User: How does this 68-residue minibinder sit on its target, a RelE family toxin from a Frankia type II toxin-antitoxin system?

Starting design: PESEKKQQKKSIKEIKKIAEENKKNPNVLRSIYYLAKLFFKIYADDEGVKKEFKKAIKEIKKMLKKAQ

Target: MKYTFRWRERAVRQLRAIPQPTALALLRALSLLGDDPRRPGSQVKKLAGHEDRYRLRVGDHRLLYEMDDGVLVVLAVGVGHRREVYCGM

The two are predicted to dock like this:
């Protein structure tokens, strides 16, 4: 399945606020999921209480994203340290 | 300024390396293409860095076309 990637403005601001090497590591991990952004594993977990929302873990940082199969989009909705990223959920 | 420019150029190198390592997987390359465009949008302020990002993005798009 062929997904495009989009970013909420808030998530872009959050990504810019973390160190650039950390941001690259998160985005690299997301890219390497390829055509299976729902892939179960130690790095990816489906979040309860949300329709089709996932977290991708790299070190102490998380990338939150939602899947929209109607328009074939992976939407990044949050980026941050594991202690902070869920506070606006 | 000069350390930010150096870090941005390093990120361009890393993005190109990741793309080359995955040149036979069009879905990963597509993700890397969007990664490169996002990094350009967020970090590229210097005109020289912008040029390098644009060139890298064009190269990745060619790899993606070839892999499909």
């Amino acid at each position: 399945m062929k997904y495009t990637f989009r970013w909420r403005e808030r998530a872009v601001r959050q990504l810019r606020a973390i160190p650039q090497p950390t941001a690259l590591a998160l985005l690299r991990a997301l890219s390497l999921l390829g055509d299976d952004p729902r892939r179960p594993g130690s790095q990816v977990k489906k979040l309860a209480g949300h329709e089709d929302r996932y977290r991708l873990r790299v070190g102490d940082h998380r990338l939150l994203y939602e899947m929209d199969d109607g328009v074939l989009v992976v939407l990044a909705v949050g980026v941050g340290h594991r202690r902070e990223v869920y506070c606006g959920m | 300024p000069e350390s930010e420019k150096k870090q941005q150029k390093k990120s361009i190198k890393e993005i190109k390396k990741i793309a080359e390592e995955n040149k036979k997987n069009p879905n990963v390359l597509r993700s890397i293409y969007y990664l490169a465009k996002l990094f350009f949008k967020i970090y590229a302020d210097d005109e020289g860095v912008k040029k390098e990002f644009k060139k890298a993005i064009k190269e990745i798009k060619k790899m993606l076309k070839k892999a499909q």

Model: Binder helix 1 lies along target Q20, L24 and R28. Helix 2 runs from target D35, across F5, W7 and L27, to V12, L15 and R16. All structures and binding changes here are computed, not measured.

User: If we introduce I15K and I18R, should we expect the binder to improve?

Model: No, expect a large decline. These isoleucines rest against target L24 and R28, and the variant has no reliable pose. Positive charges probably suit neither the leucine nor the arginine. The starting design remains the parent, the best design so far.

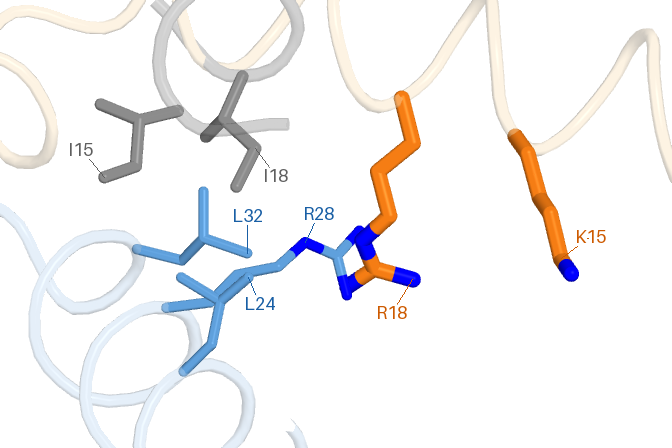
I15K and I18R are overlaid on the parent's pose, with old side chains gray, new ones orange, and target L24, R28 and L32 blue. In every panel, a dashed line is a polar contact in that particular model; a bond that most other predictions lack is treated as absent in the text.

User: Evaluate I18L with V28I: better binder, worse binder, or equivalent?

Model: Better, by prediction, and it becomes the parent. Position 18 still meets target R28, and position 28 target L32, while binder N27 loses target G34. The hydrophobic shapes may fit better, but the contacts don't explain the gain.

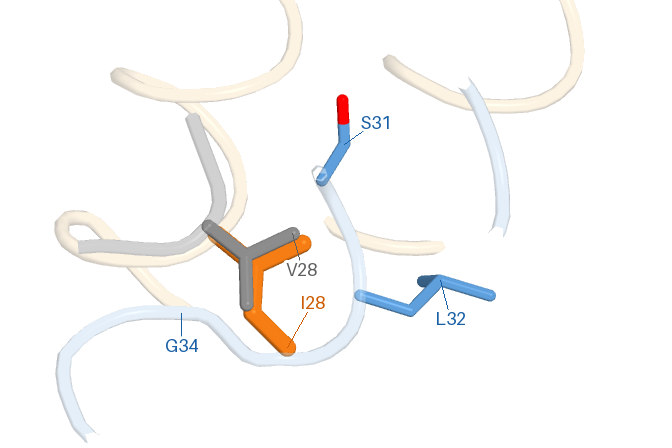
V28I is shown with target S31, L32 and G34.

User: Is it correct that the Y34Q, L38N variant outperforms the parent?

Model: No, it is predicted to underperform. Position 34 trades target T4 for M1 and F5. Binder L38 packs against target W7 and L27, whereas asparagine only grazes the surface, and binder N27 loses its hydrogen bond to target D35. Reduced hydrophobic packing is a plausible cause.

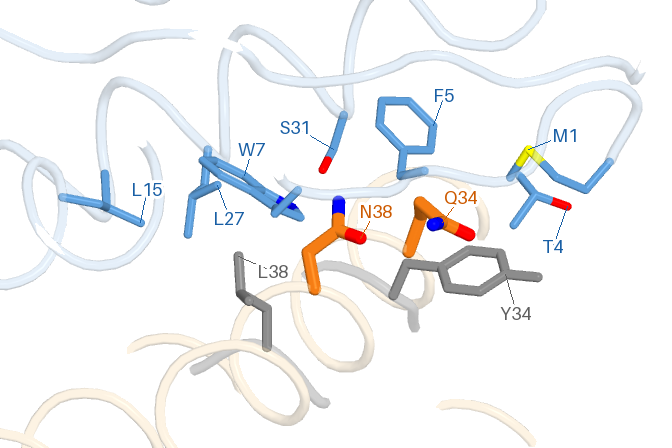
Y34Q and L38N are shown with target T4, F5, W7 and L27.

User: Should we expect N22W with Y34A to improve the binder?

Model: No, expect no meaningful change, so the parent stays. Tryptophan gains packing on target L32, while alanine gives up target T4. Either both matter little or their effects cancel.

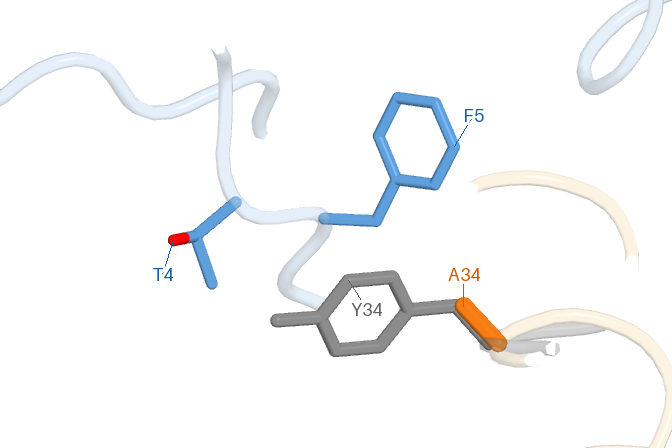
Y34A is shown with target T4 and F5.

User: Is S11I with I15V better, worse, or equivalent?

Model: Far worse in the prediction. Parent S11 hydrogen-bonds to target Q20 and I15 touches target L24, but the variant cannot be placed confidently. Extra bulk at 11 or shorter reach at 15 may unsettle helix 1.

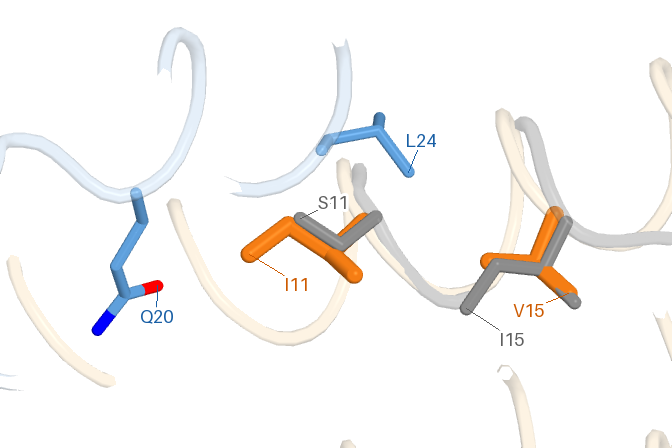
S11I and I15V are shown with target Q20 and L24.

User: Does the L18P, S31Q variant outperform the parent?

Model: No, predicted binding is far weaker. Proline keeps little of the contact with target R28 and probably distorts helix 1. Glutamine still packs on target F5 and S31, but its hydrogen bond moves from target S31 to the G34 backbone. Binder L38 and I42 also lose target L27 and V12, respectively.

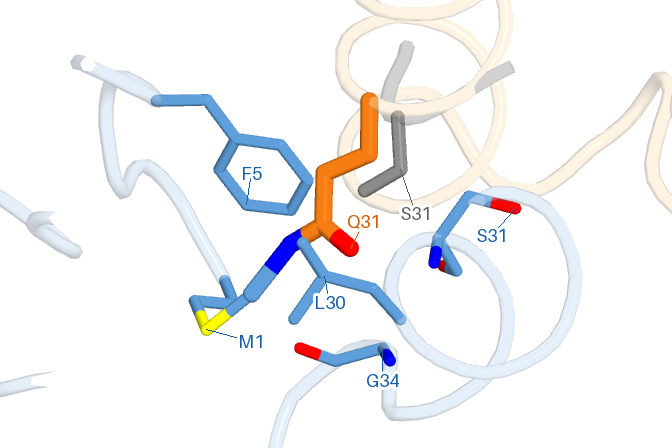
S31Q is shown with target F5, S31 and G34.

User: If we introduce I32Y and F39P, should binding improve?

Model: No, expect a steep decline. Parent I32 only brushes target S31, but F39 covers target Q20, L24 and L27. No dependable pose emerges. Proline removes that aromatic ring and likely disrupts helix 2, though the tyrosine may contribute.

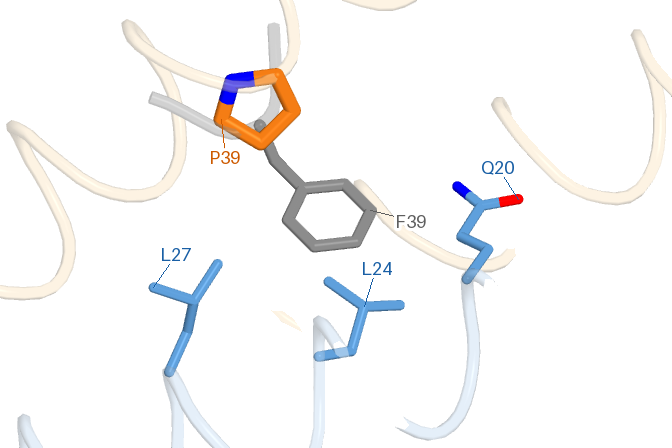
F39P is shown with target Q20, L24 and L27.

User: Evaluate Q7Y with E21K: better, worse, or equivalent?

Model: A worse binder, as modelled. Tyrosine lies against target Q20 and P21 but loses the backbone hydrogen bond to Q20. Lysine puts a positive charge near target R28, suggesting repulsion. The hydrogen bond between binder S31 and target S31 also disappears.

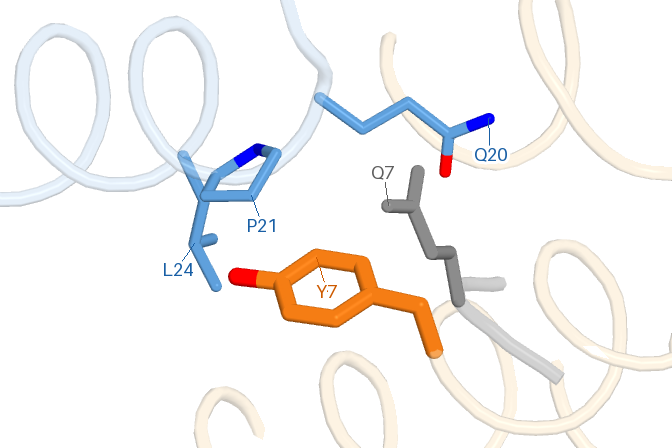
Q7Y is shown with target Q20, P21 and L24.

User: Is it fair to say that Q8R, L18P, N22Q and L38D together beat the parent?

Model: No, they are predicted to fall far behind, with no trustworthy pose. Positions 8 and 22 have only marginal contacts in the parent. Likelier causes are a helix-breaking proline opposite target R28 and a charged aspartate facing hydrophobic target W7 and L27.

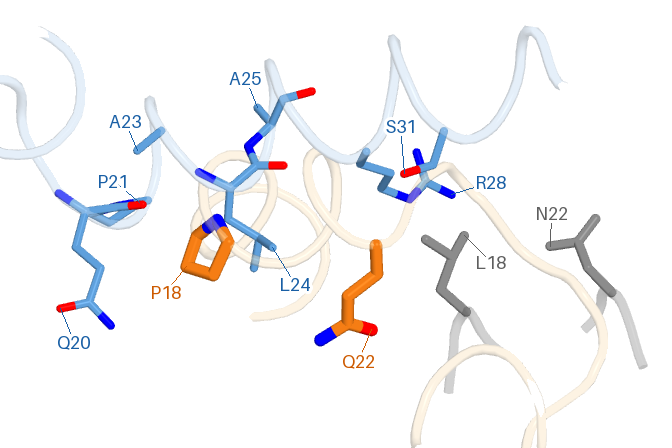
N22Q and L18P are overlaid on the parent's pose, with target L24, R28 and S31.

User: Would you expect an improvement from E14K with L38I?

Model: No, expect about the same binding, and neither is kept. Lysine still touches target L24, perhaps through its carbon chain, and isoleucine preserves the hydrophobic contact with target W7 and L27.

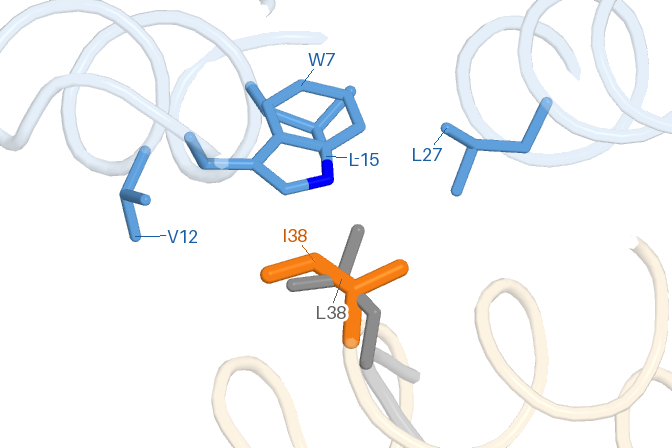
L38I is shown with target W7, V12, L15 and L27.

User: How does I28F with I42L rate: better, worse, or equivalent?

Model: Far worse, by prediction. Position 28 leaves target L32 for M1, L27 and S31, while position 42 loses target V12 and L15, keeping only R16. The binder shifts, and its N27 lets go of target D35. Both mutations stay hydrophobic, so shape appears to matter.

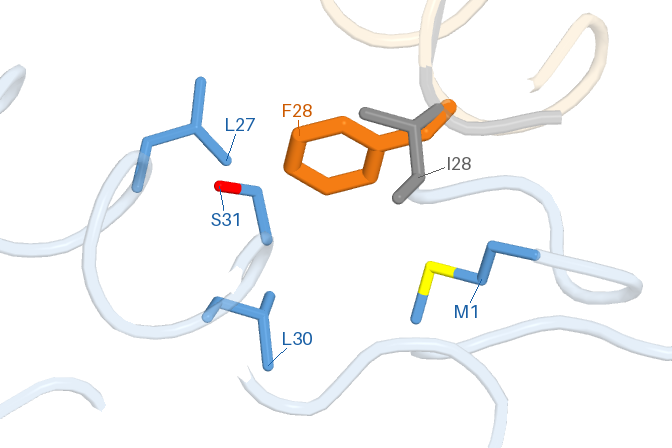
I28F is shown with target M1, L27, L30 and S31, the parent overlaid on the new pose.

User: Is it correct that the Q7D, N22H, L35A, V49L variant outperforms the parent?

Model: Yes, it is predicted to, and it becomes the parent. Histidine settles against target L32, which asparagine hardly reaches, and alanine keeps target L27. Binder N25 gains a hydrogen bond to target D35, which binder I28 now touches too. These gains may outweigh position 7 losing its hold on target Q20 and P21, and binder L38 losing target L27. Position 49, in helix 3, makes no lasting target contact. No mutation can be credited alone.

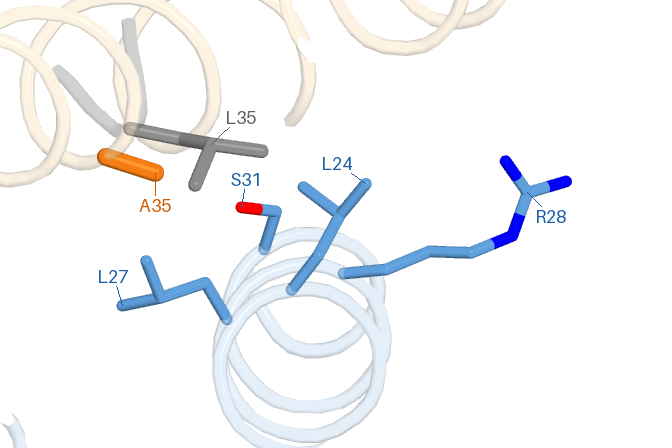
L35A is shown with target L24, L27, R28 and S31.

User: If we introduce N27S and K41Q, should the binder improve?

Model: No, expect a decline. Serine sits more firmly on target G34 and D35, but binder N25 and I28 both lose that aspartate. Glutamine drops lysine's faint contact with target E9 and R16. The rearrangement around target D35 may cost more than it adds.

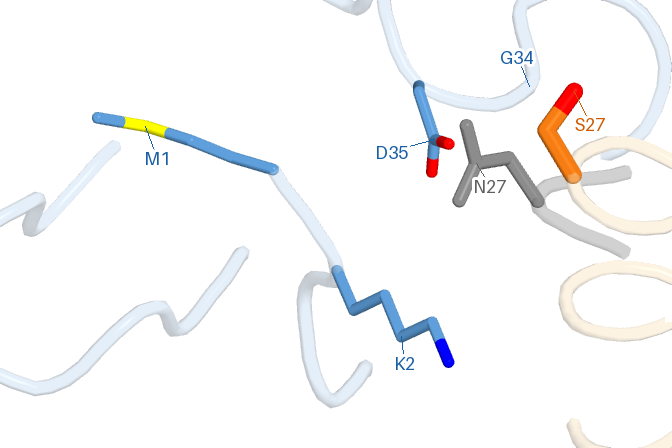
N27S is shown with target M1, K2, G34 and D35.

User: Evaluate I42V with Y43A against the parent.

Model: Predicted binding is far worse, with no reliable placement. Parent I42 fits against target V12, L15 and R16, while Y43 covers target Q20 and A23 and hydrogen-bonds to the target I18 backbone. Shortening both probably removes an anchor.

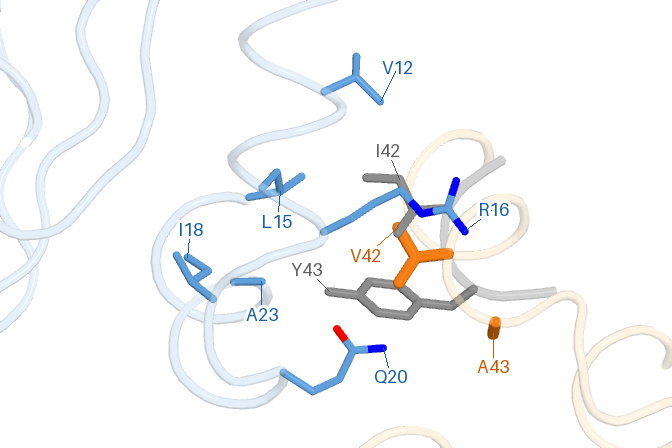
I42V and Y43A are shown with target V12, L15, R16, I18, Q20 and A23.

User: Does the L18D, N25R, N27S, Y43S variant outperform the parent?

Model: No, it is predicted to underperform badly, and its pose is uncertain. It replaces the leucine on target R28, the asparagines near target D35 and the tyrosine on target Q20 and A23. Disturbing these separate sites together may leave too little support.

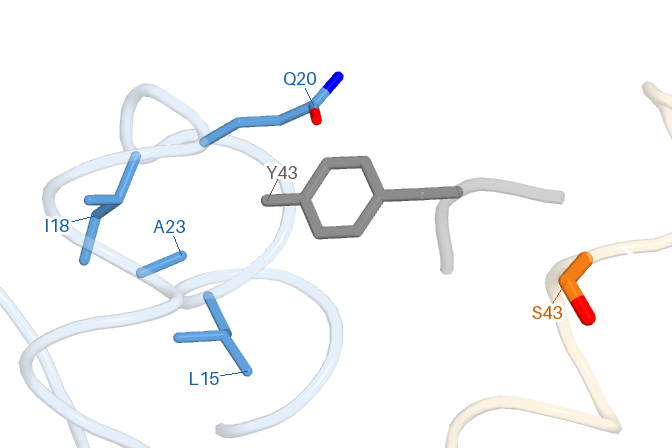
Y43S is overlaid on the parent's pose, with target L15, I18, Q20 and A23.

User: Should we expect a gain from H22F, L38F, F39W and K41M?

Model: No, expect a large loss, with no convincing pose. In the parent, H22 meets target L32, L38 meets target W7, V12 and L15, F39 meets target L24 and L27, and K41 is peripheral. Enlarging neighbors 38 and 39 may overcrowd the interface.

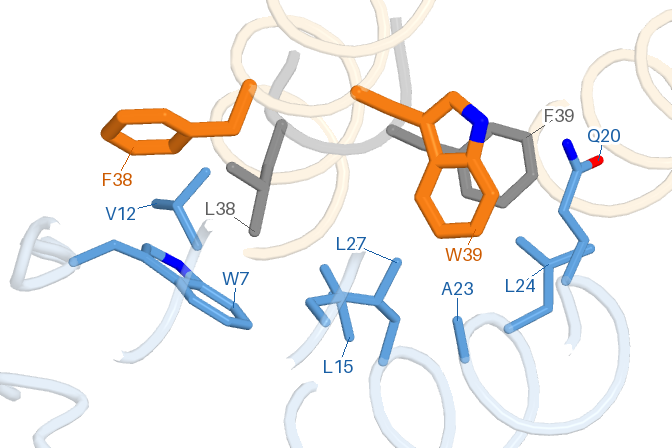
L38F and F39W are shown with target W7, V12, L15, L24 and L27.

User: Is S11A with I15F better, worse, or equivalent?

Model: Better in the prediction, making it the new parent. Alanine packs against target L24, which serine only skims, and phenylalanine keeps contact with that leucine. Binder D7 gains target P21 and binder L18 gains target L32. Helix 1 may sit more snugly, although binder L38 loses target V12 and L15, and Y43 its hydrogen bond to target I18.

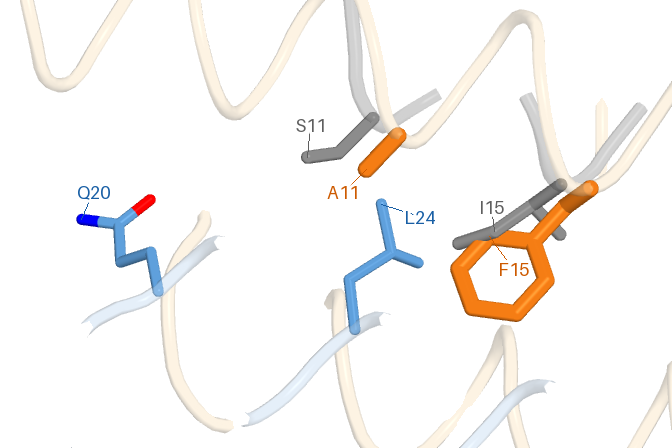
S11A and I15F are shown with target Q20 and L24.

User: Is it correct that F15Y, E21Q, A35V and I42T together outperform the parent?

Model: No, they are predicted to do far worse. Tyrosine keeps target L24 and adds a hydrogen bond to target Q20, valine keeps target L27, and position 21 stays off the interface. Threonine loses target V12, L15 and R16, making it the likeliest cause.

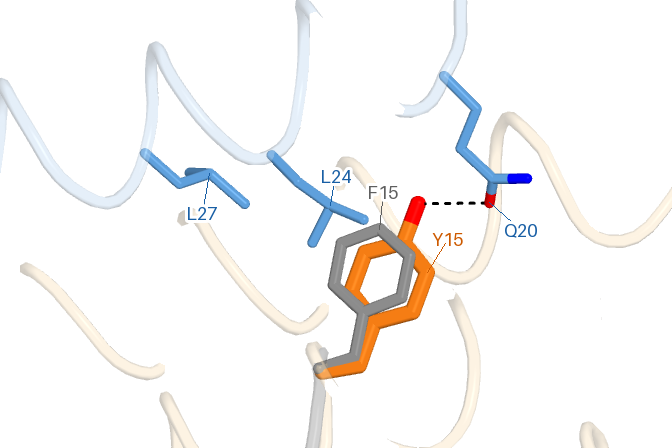
F15Y is shown with target Q20, L24 and L27, the parent overlaid on the new pose.

User: Which design is best overall?

Model: The one carrying Q7D, S11A, I15F, I18L, N22H, V28I, L35A and V49L. It has a confidently modelled interface and is predicted to bind far better than the start.

Final design: PESEKKDQKKAIKEFKKLAEEHKKNPNILRSIYYAAKLFFKIYADDEGLKKEFKKAIKEIKKMLKKAQ

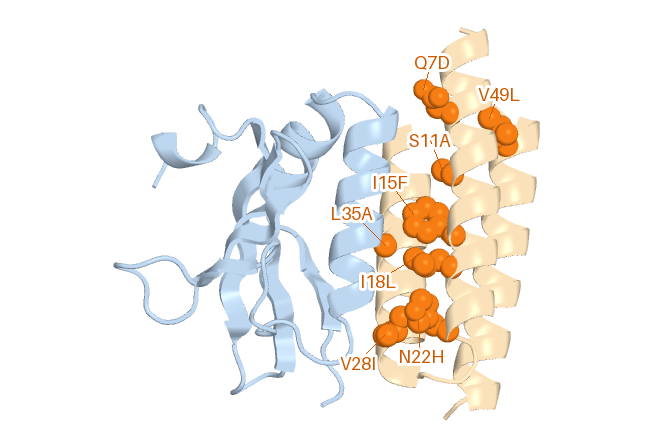
The final complex has the target pale blue, the binder pale orange, and side chains that differ from the start as orange spheres.

User: What does this target want from a binder?

Model: The predictions favor a closely fitted hydrophobic face, though the mutations come in groups, so individual preferences are inferences. On helix 1, they favor small A11 and aromatic F15 against target L24, with L18 and H22 on target L32.

On helix 2, they favor leucine or isoleucine at 38 against target W7, F39 over target L24 and L27, and Y43 on target Q20 and A23. Alanine suffices at 35. Isoleucine seems especially valuable at 42, against target V12, L15 and R16, since every variant replacing it fares far worse. Polar side chains supply hydrogen bonds, from binder N25 and N27 to target D35 and from binder S31 to the target backbone.

The predictions disfavor prolines within the helices, charges at binder positions 15, 18 and 38, extra aromatic bulk at 28, 38 and 39, and small side chains at 43.